# Nanobody mutants against a Tim44-like domain

The target is a Tim44-like domain-containing protein from Alphaproteobacteria.

Target sequence: MNDKSFSEESFLKGAKKAFKIIVSSYKENNINEARNLLSPKVFDAFQGETSLGGNNLKSFQITELKASVIKIEVIKKIAKIKVLFESSQRSLFEKKTETLNVKDIWTFEKIIESNNPNWVLAEVTTE

Starting nanobody, numbered sequentially along the chain: QVQLQESGGGLVQPGGSLRLSCAASGTISSFIIMGWYRQAPGKERELVASIILGSLKNYAESVEGRFTISRDNVKNTLYLQMNSLKPEDTAMYYCRDFLSNSWGQGTQVTVSS

The predicted pose of the binder on its target:
């Protein structure tokens, strides 16, 4: 059998890693660590925001993370996978601790005929 | 293309509160990074608050503790709650979607006795 099939389980393991890297890199004021996980336009948007900078954050942790595929589609040689992330995020600041339970819907893209085999974050939407 | 429309500005006394709204519509809106800017007469436009990935929030030092940025994902609306307003908060307030580099038309906030 020469059938190579898309593995949702393997994709979701990678998507969870990408979520952790992107969120933590932003919180640690080092979005360059996530450059290969972001489309150029999304990366540029992060770069444009840094004027406020992150300060007072002592530590950041994603304590729970679930991911599920909402939708898979192909449009004009671009594969898109929409993923629901449900996470618990804890931030320790100098004077307070913040715990958030968050639902995020991220769309990952891959250009089917590209030299780059990696999925990148291209959109964040609401359900 | 994202279209942004601010509302909620007005005239308020020092110490008062206002809540600004920014309704987003149009083609696919980006929710990755959005923010509020302000521009006082004779000054450069400055970023005062941002919300990233739907939940991560940053504030300019001058408004920290007084302003709160938030977002209603269902209504596709960005808010800025402004408390303990001071005369120096007087400015035209703009919302921005960083991914599309789209701006609203602005809403005037005036703080005076």
């Amino acid at each position: 059998m020469n059938d190579k099939s898309f593995s949702e389980e393997s994709f979701l393991k990678g998507a969870k890693k990408a979520f952790k890297i992107i969120v933590s890199s932003y919180k640690e004021n080092n979005i360059n660590e996530a450059r290969n996980l972001l489309s150029p336009k999304v990366f540029d948007a992060f770069q444009g925001e840094t004027s406020l900078g992150g300060n007072n954050l002592k530590s950041f942790q994603i304590t729970e993370l679930k991911a599920s595929v909402i939708k898979i589609e192909v449009i004009k040689k671009i594969a898109k996978i929409k993923v629901l992330f449900e996470s618990s995020q804890r931030s320790l600041f100098e004077k307070k601790t913040e715990t958030l339970n968050v639902k995020d819907i991220w769309t990952f893209e891959k250009i089917i005929e590209s030299n780059n085999p990696n999925w990148v974050l291209a959109e964040v939407t609401t359900e | 293309q994202v279209q942004l429309q601010e509302s909620g500005g007005g005239l308020v006394q020092p110490g008062g509160s206002l809540r600004l709204s920014c309704a987003a519509s149009g083609t696919i809106s980006s929710f990755i990074i959005m923010g509020w800017y302000r521009q006082a007469p004779g000054k450069e436009r400055e970023l005062v608050a941002s919300i990233i990935l739907g939940s991560l929030k940053n504030y300019a030092e001058s408004v920290e503790g007084r302003f709160t940025i938030s977002r209603d994902n269902v209504k596709n609306t960005l808010y800025l709650q402004m408390n303990s307003l001071k005369p120096e908060d007087t400015a035209m307030y703009y919302c921005r979607d960083f991914l599309s580099n789209s701006w609203g038309q602005g809403t005037q906030v005036t703080v005076s006795s």

All structures and binding effects here are computed estimates, and none has been tested experimentally.

## CDR1 and CDR2 at the target's strands

For the Phe31→Tyr, Ser55→Tyr mutant, predicted binding to the target improves greatly over the starting design. In CDR1, Tyr31 keeps the backbone hydrogen bond that phenylalanine makes with target Val124. In CDR2, Ser55 touches only target Val102, whereas Tyr55 lies against Gln89, Leu100 and Val102 and hydrogen-bonds to Gln89. A ring with a polar tip seems well suited to this mixed surface, though the two mutations are not separated here. Both carry forward, and this mutant becomes the incumbent, the best design so far.

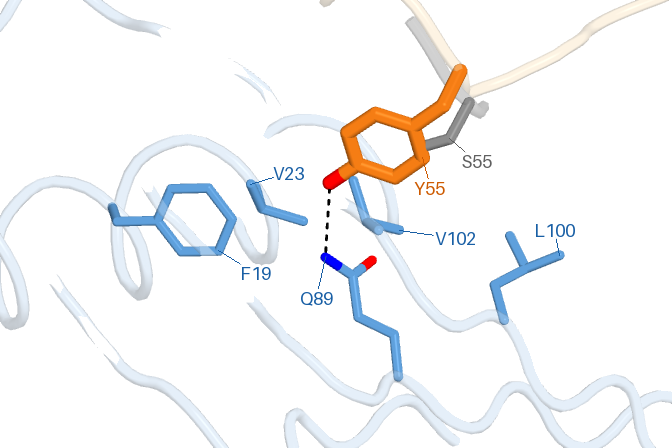
Ser55→Tyr near target Gln89, Leu100 and Val102, with the old side chain gray, the new one orange and target residues blue. Throughout, dashed lines are the polar contacts of just the one model drawn; only those that persist from model to model count as bonds in the text.

## CDR3 at target Lys41

If the binder is given Leu99→Tyr and Ser100→Asp, it is expected to bind about as well as the incumbent. Tyr99 covers target Lys41 and Val42, as leucine does. Ser100 has no lasting contact, while Asp100 forms a salt bridge with Lys41. Elsewhere, binder Ser30 loses target Glu123, and binder Asn58 loses its hydrogen bond to Glu49. These losses may offset the salt bridge, or a charge pair near water may simply be worth little. The incumbent stays.

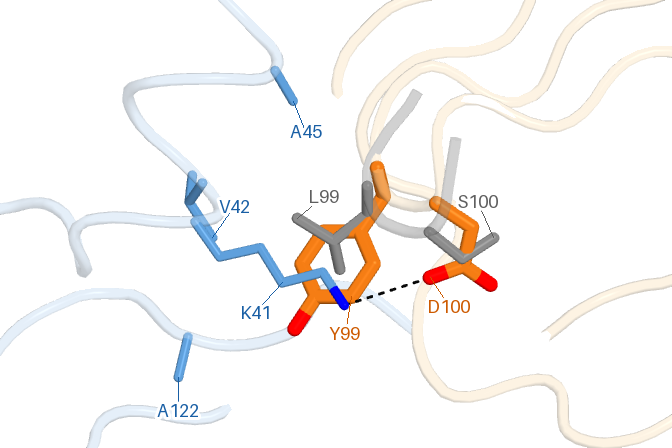
Leu99→Tyr and Ser100→Asp beside target Lys41, Val42, Ala45 and Ala122.

## The helical face around target Phe46

Note on Ile52→Val: predicted binding goes up. This CDR2 residue rests against target Tyr26, Phe46 and Glu49 both before and after, so the list of partners does not explain the gain. Valine keeps isoleucine's branch next to the backbone but is one carbon smaller, which may ease a tight fit beside the aromatic rings. The mutant becomes the incumbent.

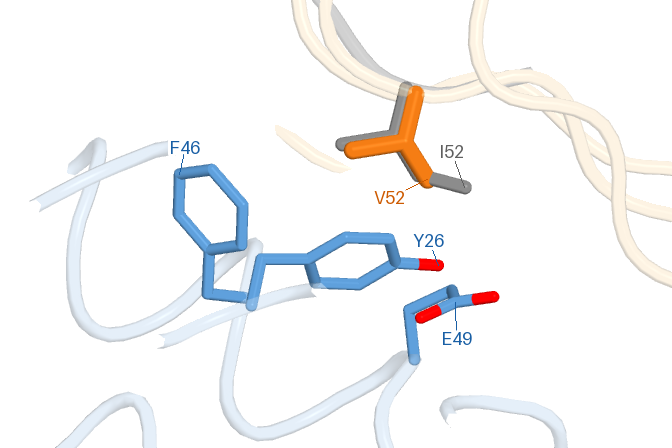
Ile52→Val with target Tyr26, Phe46 and Glu49.

Binding after Val52→Tyr and Phe98→Glu is predicted to be much weaker, and the mutant finds no reliable placement on the target. In the incumbent, Val52 meets target Tyr26, Phe46 and Glu49, while Phe98 in CDR3 covers Ala45, Gly48 and Glu49. Tyrosine may be too bulky for the first site, and glutamate would bring negative charge close to Glu49. Either could be responsible, and neither is kept.

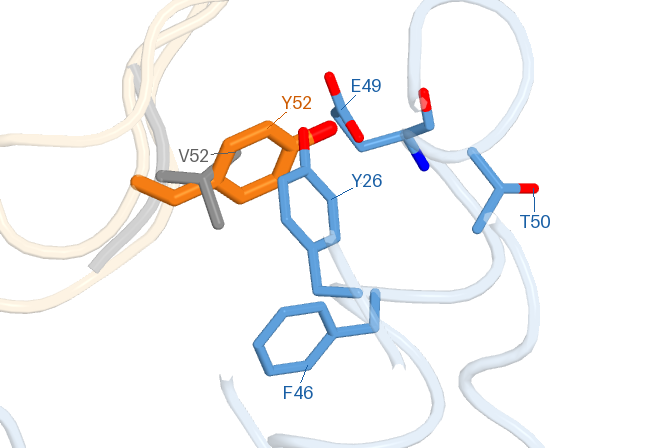
Val52→Tyr, laid onto the incumbent's pose, with target Tyr26, Phe46, Glu49 and Thr50.

Ile33→Val is expected to render the binder neither more nor less potent at binding the target. The shorter CDR1 side chain still reaches target Ala45, Phe46 and Glu49, suggesting that isoleucine's extra carbon adds little. The incumbent retains Ile33.

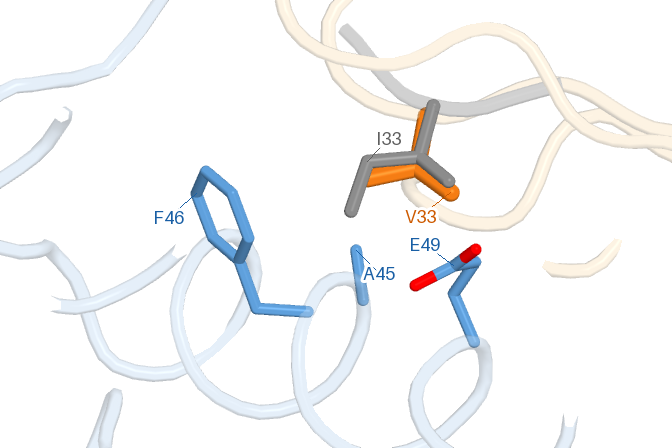
Ile33→Val against target Ala45, Phe46 and Glu49.

For the Asn58→His, Phe98→Gln mutant, modeled binding deteriorates. His58 in CDR2 preserves asparagine's hydrogen bond to target Tyr26 and its contact with target Leu52. Gln98 trades the ring's coverage of Gly48 and Glu49 for hydrogen bonds to the backbone of Ala45 and Gly48. Binder Ser50 and Val52 also lose Glu49, although binder Arg71 gains a salt bridge with Asp104. The new polar bonds may not repay the lost packing, but the cost cannot be assigned to one mutation. Both are dropped.

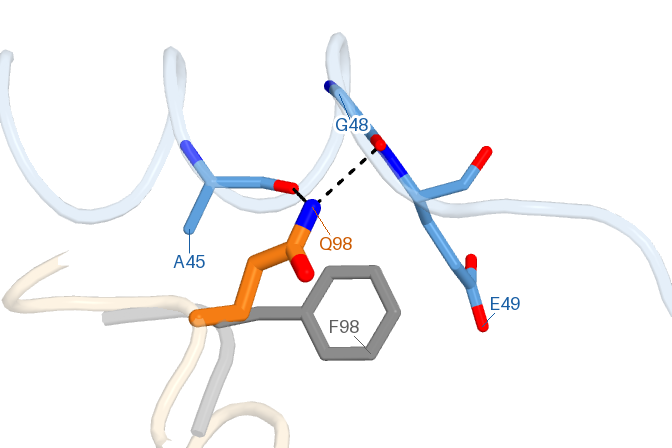
Phe98→Gln beside target Ala45, Gly48 and Glu49.

If the binder is given Val52→Leu, it is predicted to bind far worse. Leucine keeps target Tyr26 and Phe46 but loses Glu49. Its neighbor, binder Leu53, leaves Phe46 and picks up Val124, while Tyr55 gains a hydrogen bond to Asp104. Leucine is the same size as the starting isoleucine but branches farther out, so shape appears to matter: it may push the loop off its seat on Phe46. Val52 stays.

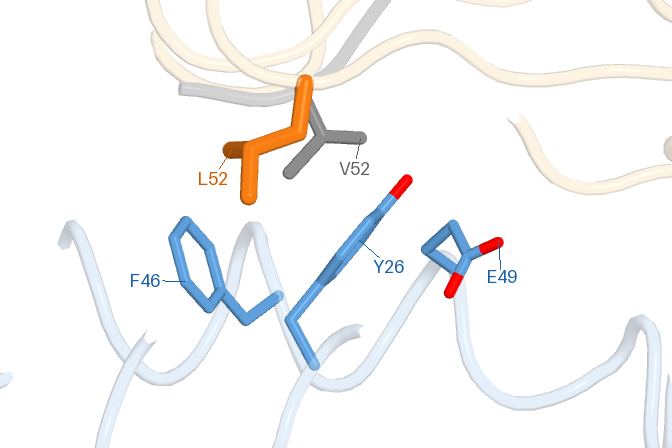
Val52→Leu among target Tyr26, Phe46 and Glu49.

Note on Ile33→Pro with Ser50→Gly: predicted binding goes down sharply. Proline retains isoleucine's contacts with target Ala45, Phe46 and Glu49. Gly50 in CDR2 gives up serine's hydrogen bond to Glu49 and only grazes that residue and target Leu52. Binder Ile32 also loses Val42, Glu123 and Val124, despite gains nearby at Tyr31, Leu53 and Tyr55. Proline's constrained backbone could displace Ile32, though the glycine may contribute too. Neither mutation carries forward.

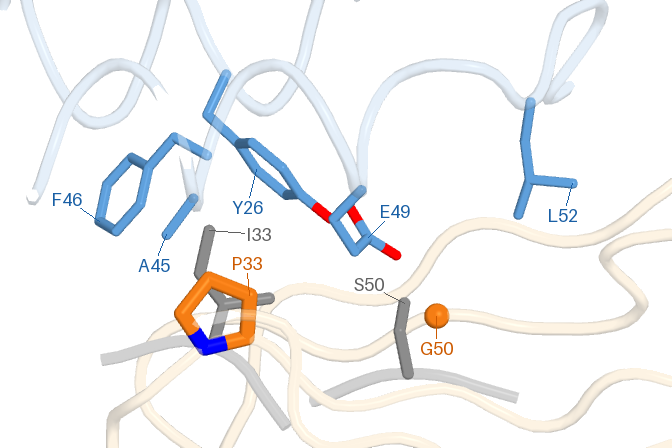
Ile33→Pro and Ser50→Gly with target Tyr26, Ala45, Phe46, Glu49 and Leu52.

Binding after Ile33→Gly and Leu56→Ile is predicted to be stronger. Gly33 has no steady contact where isoleucine touches target Ala45, Phe46 and Glu49. Ile56 in CDR2 lies against Tyr26 and Lys27, just as leucine does. Around them, binder Tyr31 gains Thr126, Ile32 exchanges Glu123 for Ala45, and Leu53 gains Val124, while Ser50 and Val52 stop resting on Glu49. Removing a side chain may let the loops settle differently, but the isoleucine could equally be helping. Both mutations enter the new incumbent.

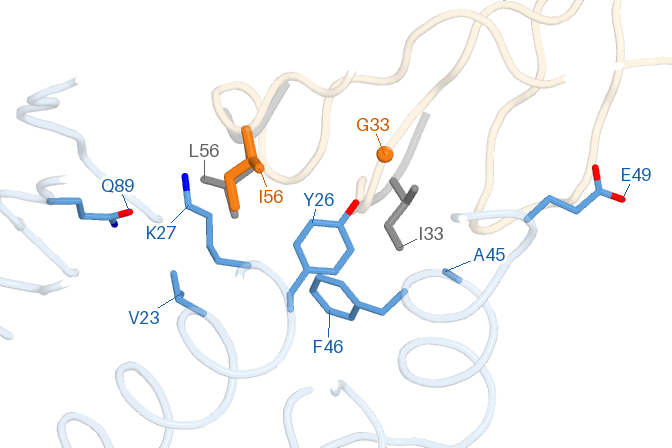
Leu56→Ile and Ile33→Gly with target Val23, Tyr26, Lys27, Ala45, Phe46, Glu49 and Gln89.

## The strands from target Gln89 to Thr126

Tyr55→Gly is expected to render the binder far less potent, and the model cannot settle on a bound arrangement. In the incumbent, Tyr55 contacts target Gln89, Val102 and Asp104 and hydrogen-bonds to both Gln89 and Asp104. Glycine can supply neither the ring's surface nor its hydroxyl, and may also loosen the loop. This single mutation supports Tyr55 as an anchor, and the tyrosine stays.

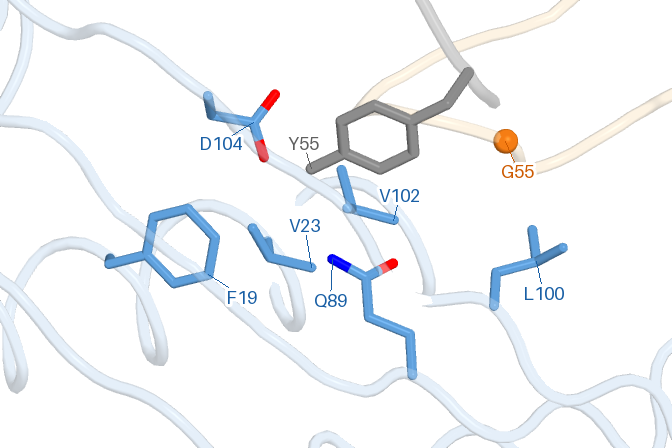
Tyr55→Gly near target Phe19, Gln89, Val102 and Asp104.

For the Tyr31→Trp, Leu53→Ile mutant, computed binding deteriorates severely. Trp31 keeps the backbone bond to target Val124, but leans on that residue instead of Thr126. Ile53 keeps leucine's contacts with Phe46 and Trp106 while exchanging Val124 for Tyr26. Binder Tyr55 loses Asp104 and Ile32 loses Ala45, although Ile32 finds Leu121 and Glu123, and Arg71 pairs with Asp104. The larger ring or the altered branching may shift the anchoring residues. The incumbent stands.

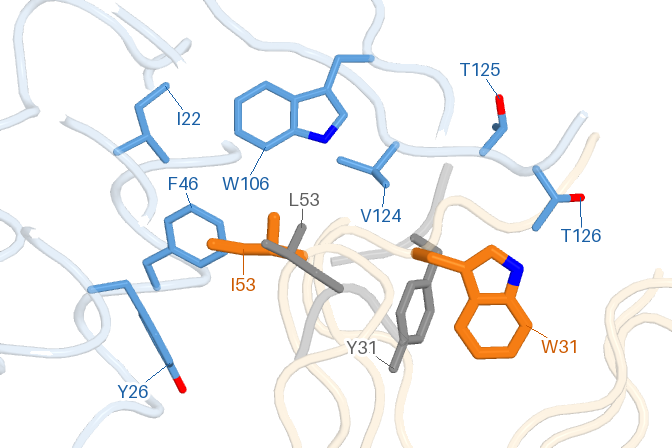
Leu53→Ile and Tyr31→Trp with target Tyr26, Phe46, Trp106, Val124 and Thr126.

If the binder is given Tyr31→Met and Tyr59→Ser, it is predicted to bind worse. Met31 retains the backbone bond to target Val124 and extends along Val124, Thr125 and Thr126. In CDR2, Tyr59 only brushes target Leu52, whereas Ser59 makes a backbone hydrogen bond with target Gly54. However, binder Ser30 loses Glu123 and its hydrogen bond to the Val124 backbone, and Ile32 loses Ala45. A less securely seated CDR1 may outweigh the additions. Neither mutation is kept.

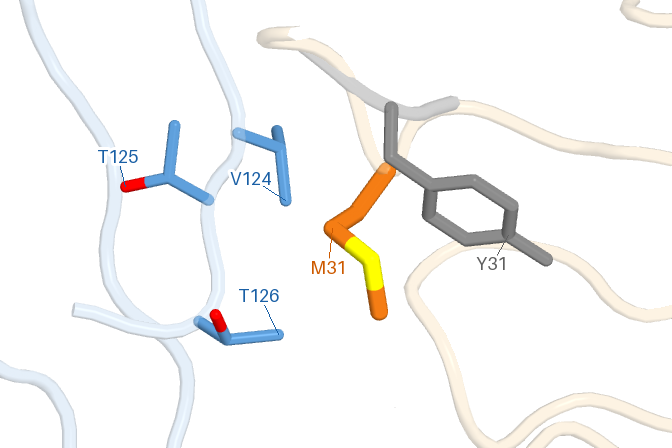
Tyr31→Met along target Val124, Thr125 and Thr126.

## The target loop from Glu49 to Leu52

Note on Ser50→Tyr: predicted binding goes down. Ser50 has no steady target contact in this incumbent, and tyrosine reaches target Glu49 and Leu52. Glu49 also gains a hydrogen bond from binder Tyr37 and a salt bridge with binder Arg96, but binder Asn58 loses its hydrogen bond to Tyr26. The ring may disturb CDR2 by more than these additions repay, so new contacts alone are a poor guide. Ser50 stays.

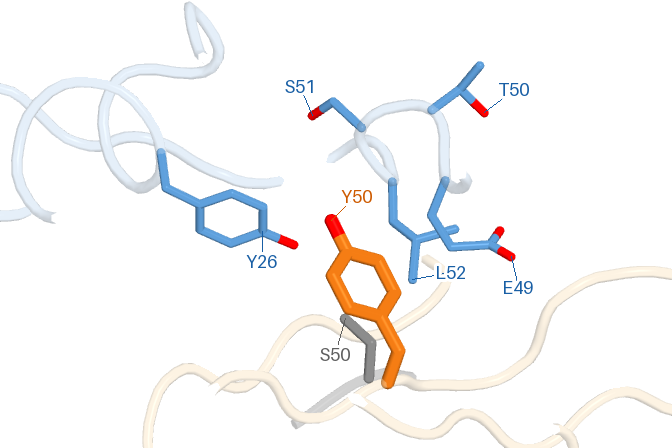
Ser50→Tyr beside target Tyr26, Glu49, Thr50, Ser51 and Leu52.

## The patch around target Phe46 and Trp106

Binding after Ile32→Phe and Leu53→Met is predicted to be much weaker, with no dependable model of the complex. In the incumbent, Ile32 contacts target Val42, Ala45, Phe46 and Val124, and Leu53 contacts Phe46, Trp106 and Val124. Both replacements are hydrophobic, but a broad ring and a long flexible chain may not fit together on this shared patch. Their separate effects are unknown, and both are discarded.

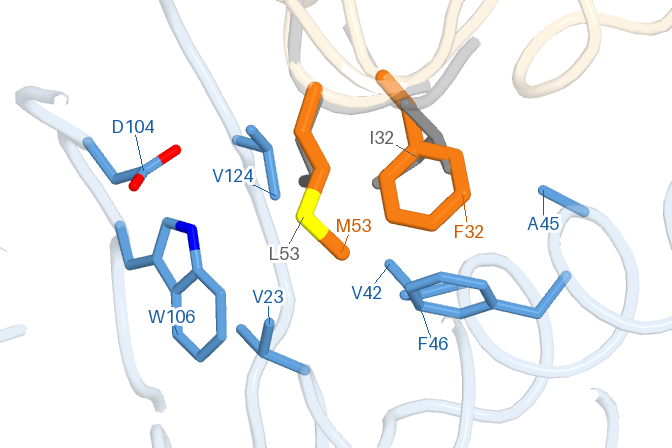
Leu53→Met and Ile32→Phe with target Val42, Ala45, Phe46, Trp106 and Val124.

Leu53→His is expected to render the binder far less potent, leaving its position on the target uncertain. Leucine's partners, target Phe46, Trp106 and Val124, form a largely nonpolar surface. Histidine is flat and polar, and burying its nitrogens there would probably leave them short of hydrogen bonds. With no accompanying mutation, the loss traces to position 53, and leucine stays.

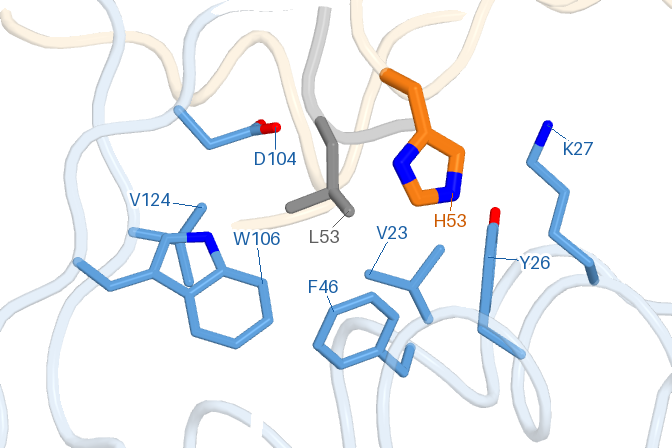
Leu53→His near target Phe46, Asp104, Trp106 and Val124.

For the Val52→Leu, Tyr55→Met mutant, predicted binding deteriorates greatly, and no trustworthy bound structure emerges. Val52 sits against target Tyr26 and Phe46 in the incumbent, and methionine cannot reproduce Tyr55's hydroxyl bonds to Gln89 and Asp104. Since Val52→Leu alone is already very costly in an earlier incumbent, this result says little about methionine itself. Neither is adopted.

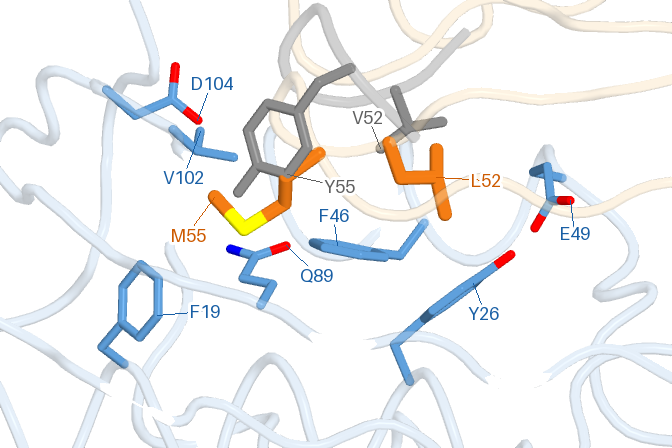
Tyr55→Met and Val52→Leu with target Tyr26, Phe46, Gln89, Val102 and Asp104.

If the binder is given Leu53→Tyr and Leu99→Glu, it is expected to bind far worse, again without a credible placement. Tyrosine may overfill leucine's space among target Phe46, Trp106 and Val124. Glutamate could in principle pair with target Lys41, but it would put a charge where Leu99 also covers Val42 and Ala45. Either change may account for the loss, and the incumbent stays.

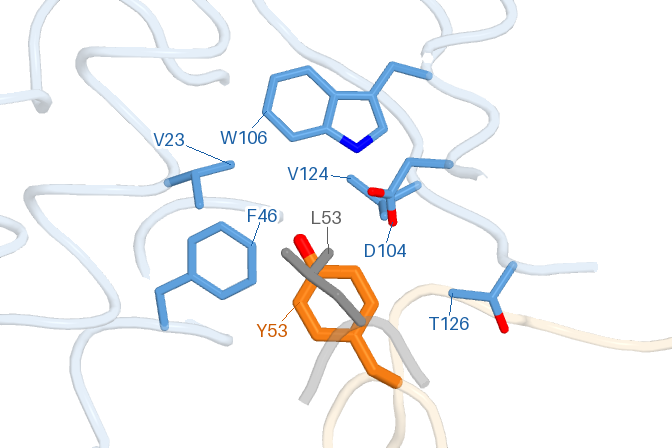
Leu53→Tyr near target Phe46, Asp104, Trp106 and Val124.

## What the target wants from a binder

The best design overall carries Phe31→Tyr, Ile33→Gly, Ile52→Val, Ser55→Tyr and Leu56→Ile. It is predicted to bind far better than the starting nanobody, with a confidently modeled interface.

Final sequence: QVQLQESGGGLVQPGGSLRLSCAASGTISSYIGMGWYRQAPGKERELVASIVLGYIKNYAESVEGRFTISRDNVKNTLYLQMNSLKPEDTAMYYCRDFLSNSWGQGTQVTVSS

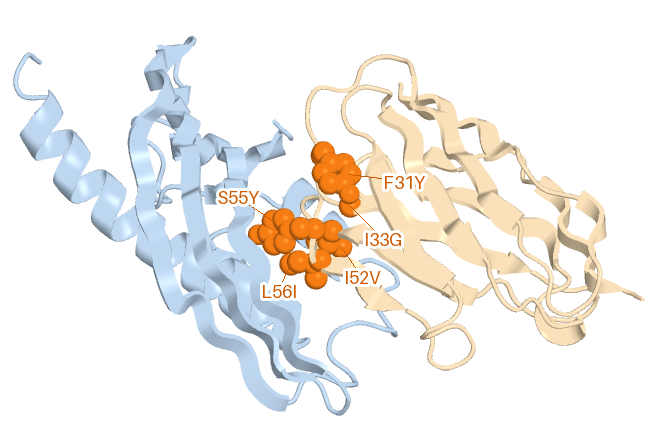
The final complex, with the target pale blue, the binder pale orange and the side chains that differ from the start as orange spheres.

The predictions favor closely fitted aliphatic side chains around target Phe46, supplied by binder Ile32, Val52 and Leu53. Position 52 prefers a compact residue branched next to the backbone, with valine ahead of isoleucine and leucine far behind. Every mutant replacing Leu53 fares much worse, although only histidine is tested alone. Binder position 55 favors tyrosine, whose ring covers target Val102 while its hydroxyl can reach Gln89 and Asp104.

Around these anchors, binder Ser30 and Tyr31 hold the backbone of target Val124, Ile56 rests on Tyr26 and Lys27, and Asn58 hydrogen-bonds to Tyr26. Binder Phe98 and Leu99 provide nonpolar cover at Ala45 and Val42. Position 33 can do without a side chain, and position 50 does better with serine than with tyrosine.

The models argue against extra bulk or altered branching at binder position 52, a polar ring at 53 and removal of the side chain at 55. Proline at 33 and polar or acidic residues at 98 and 99 deserve caution, though that evidence comes from paired mutations, and tyrosine at 99 appears tolerated. Added salt bridges bring no predicted gain in these mutants, so the fit of the anchors appears to deserve priority.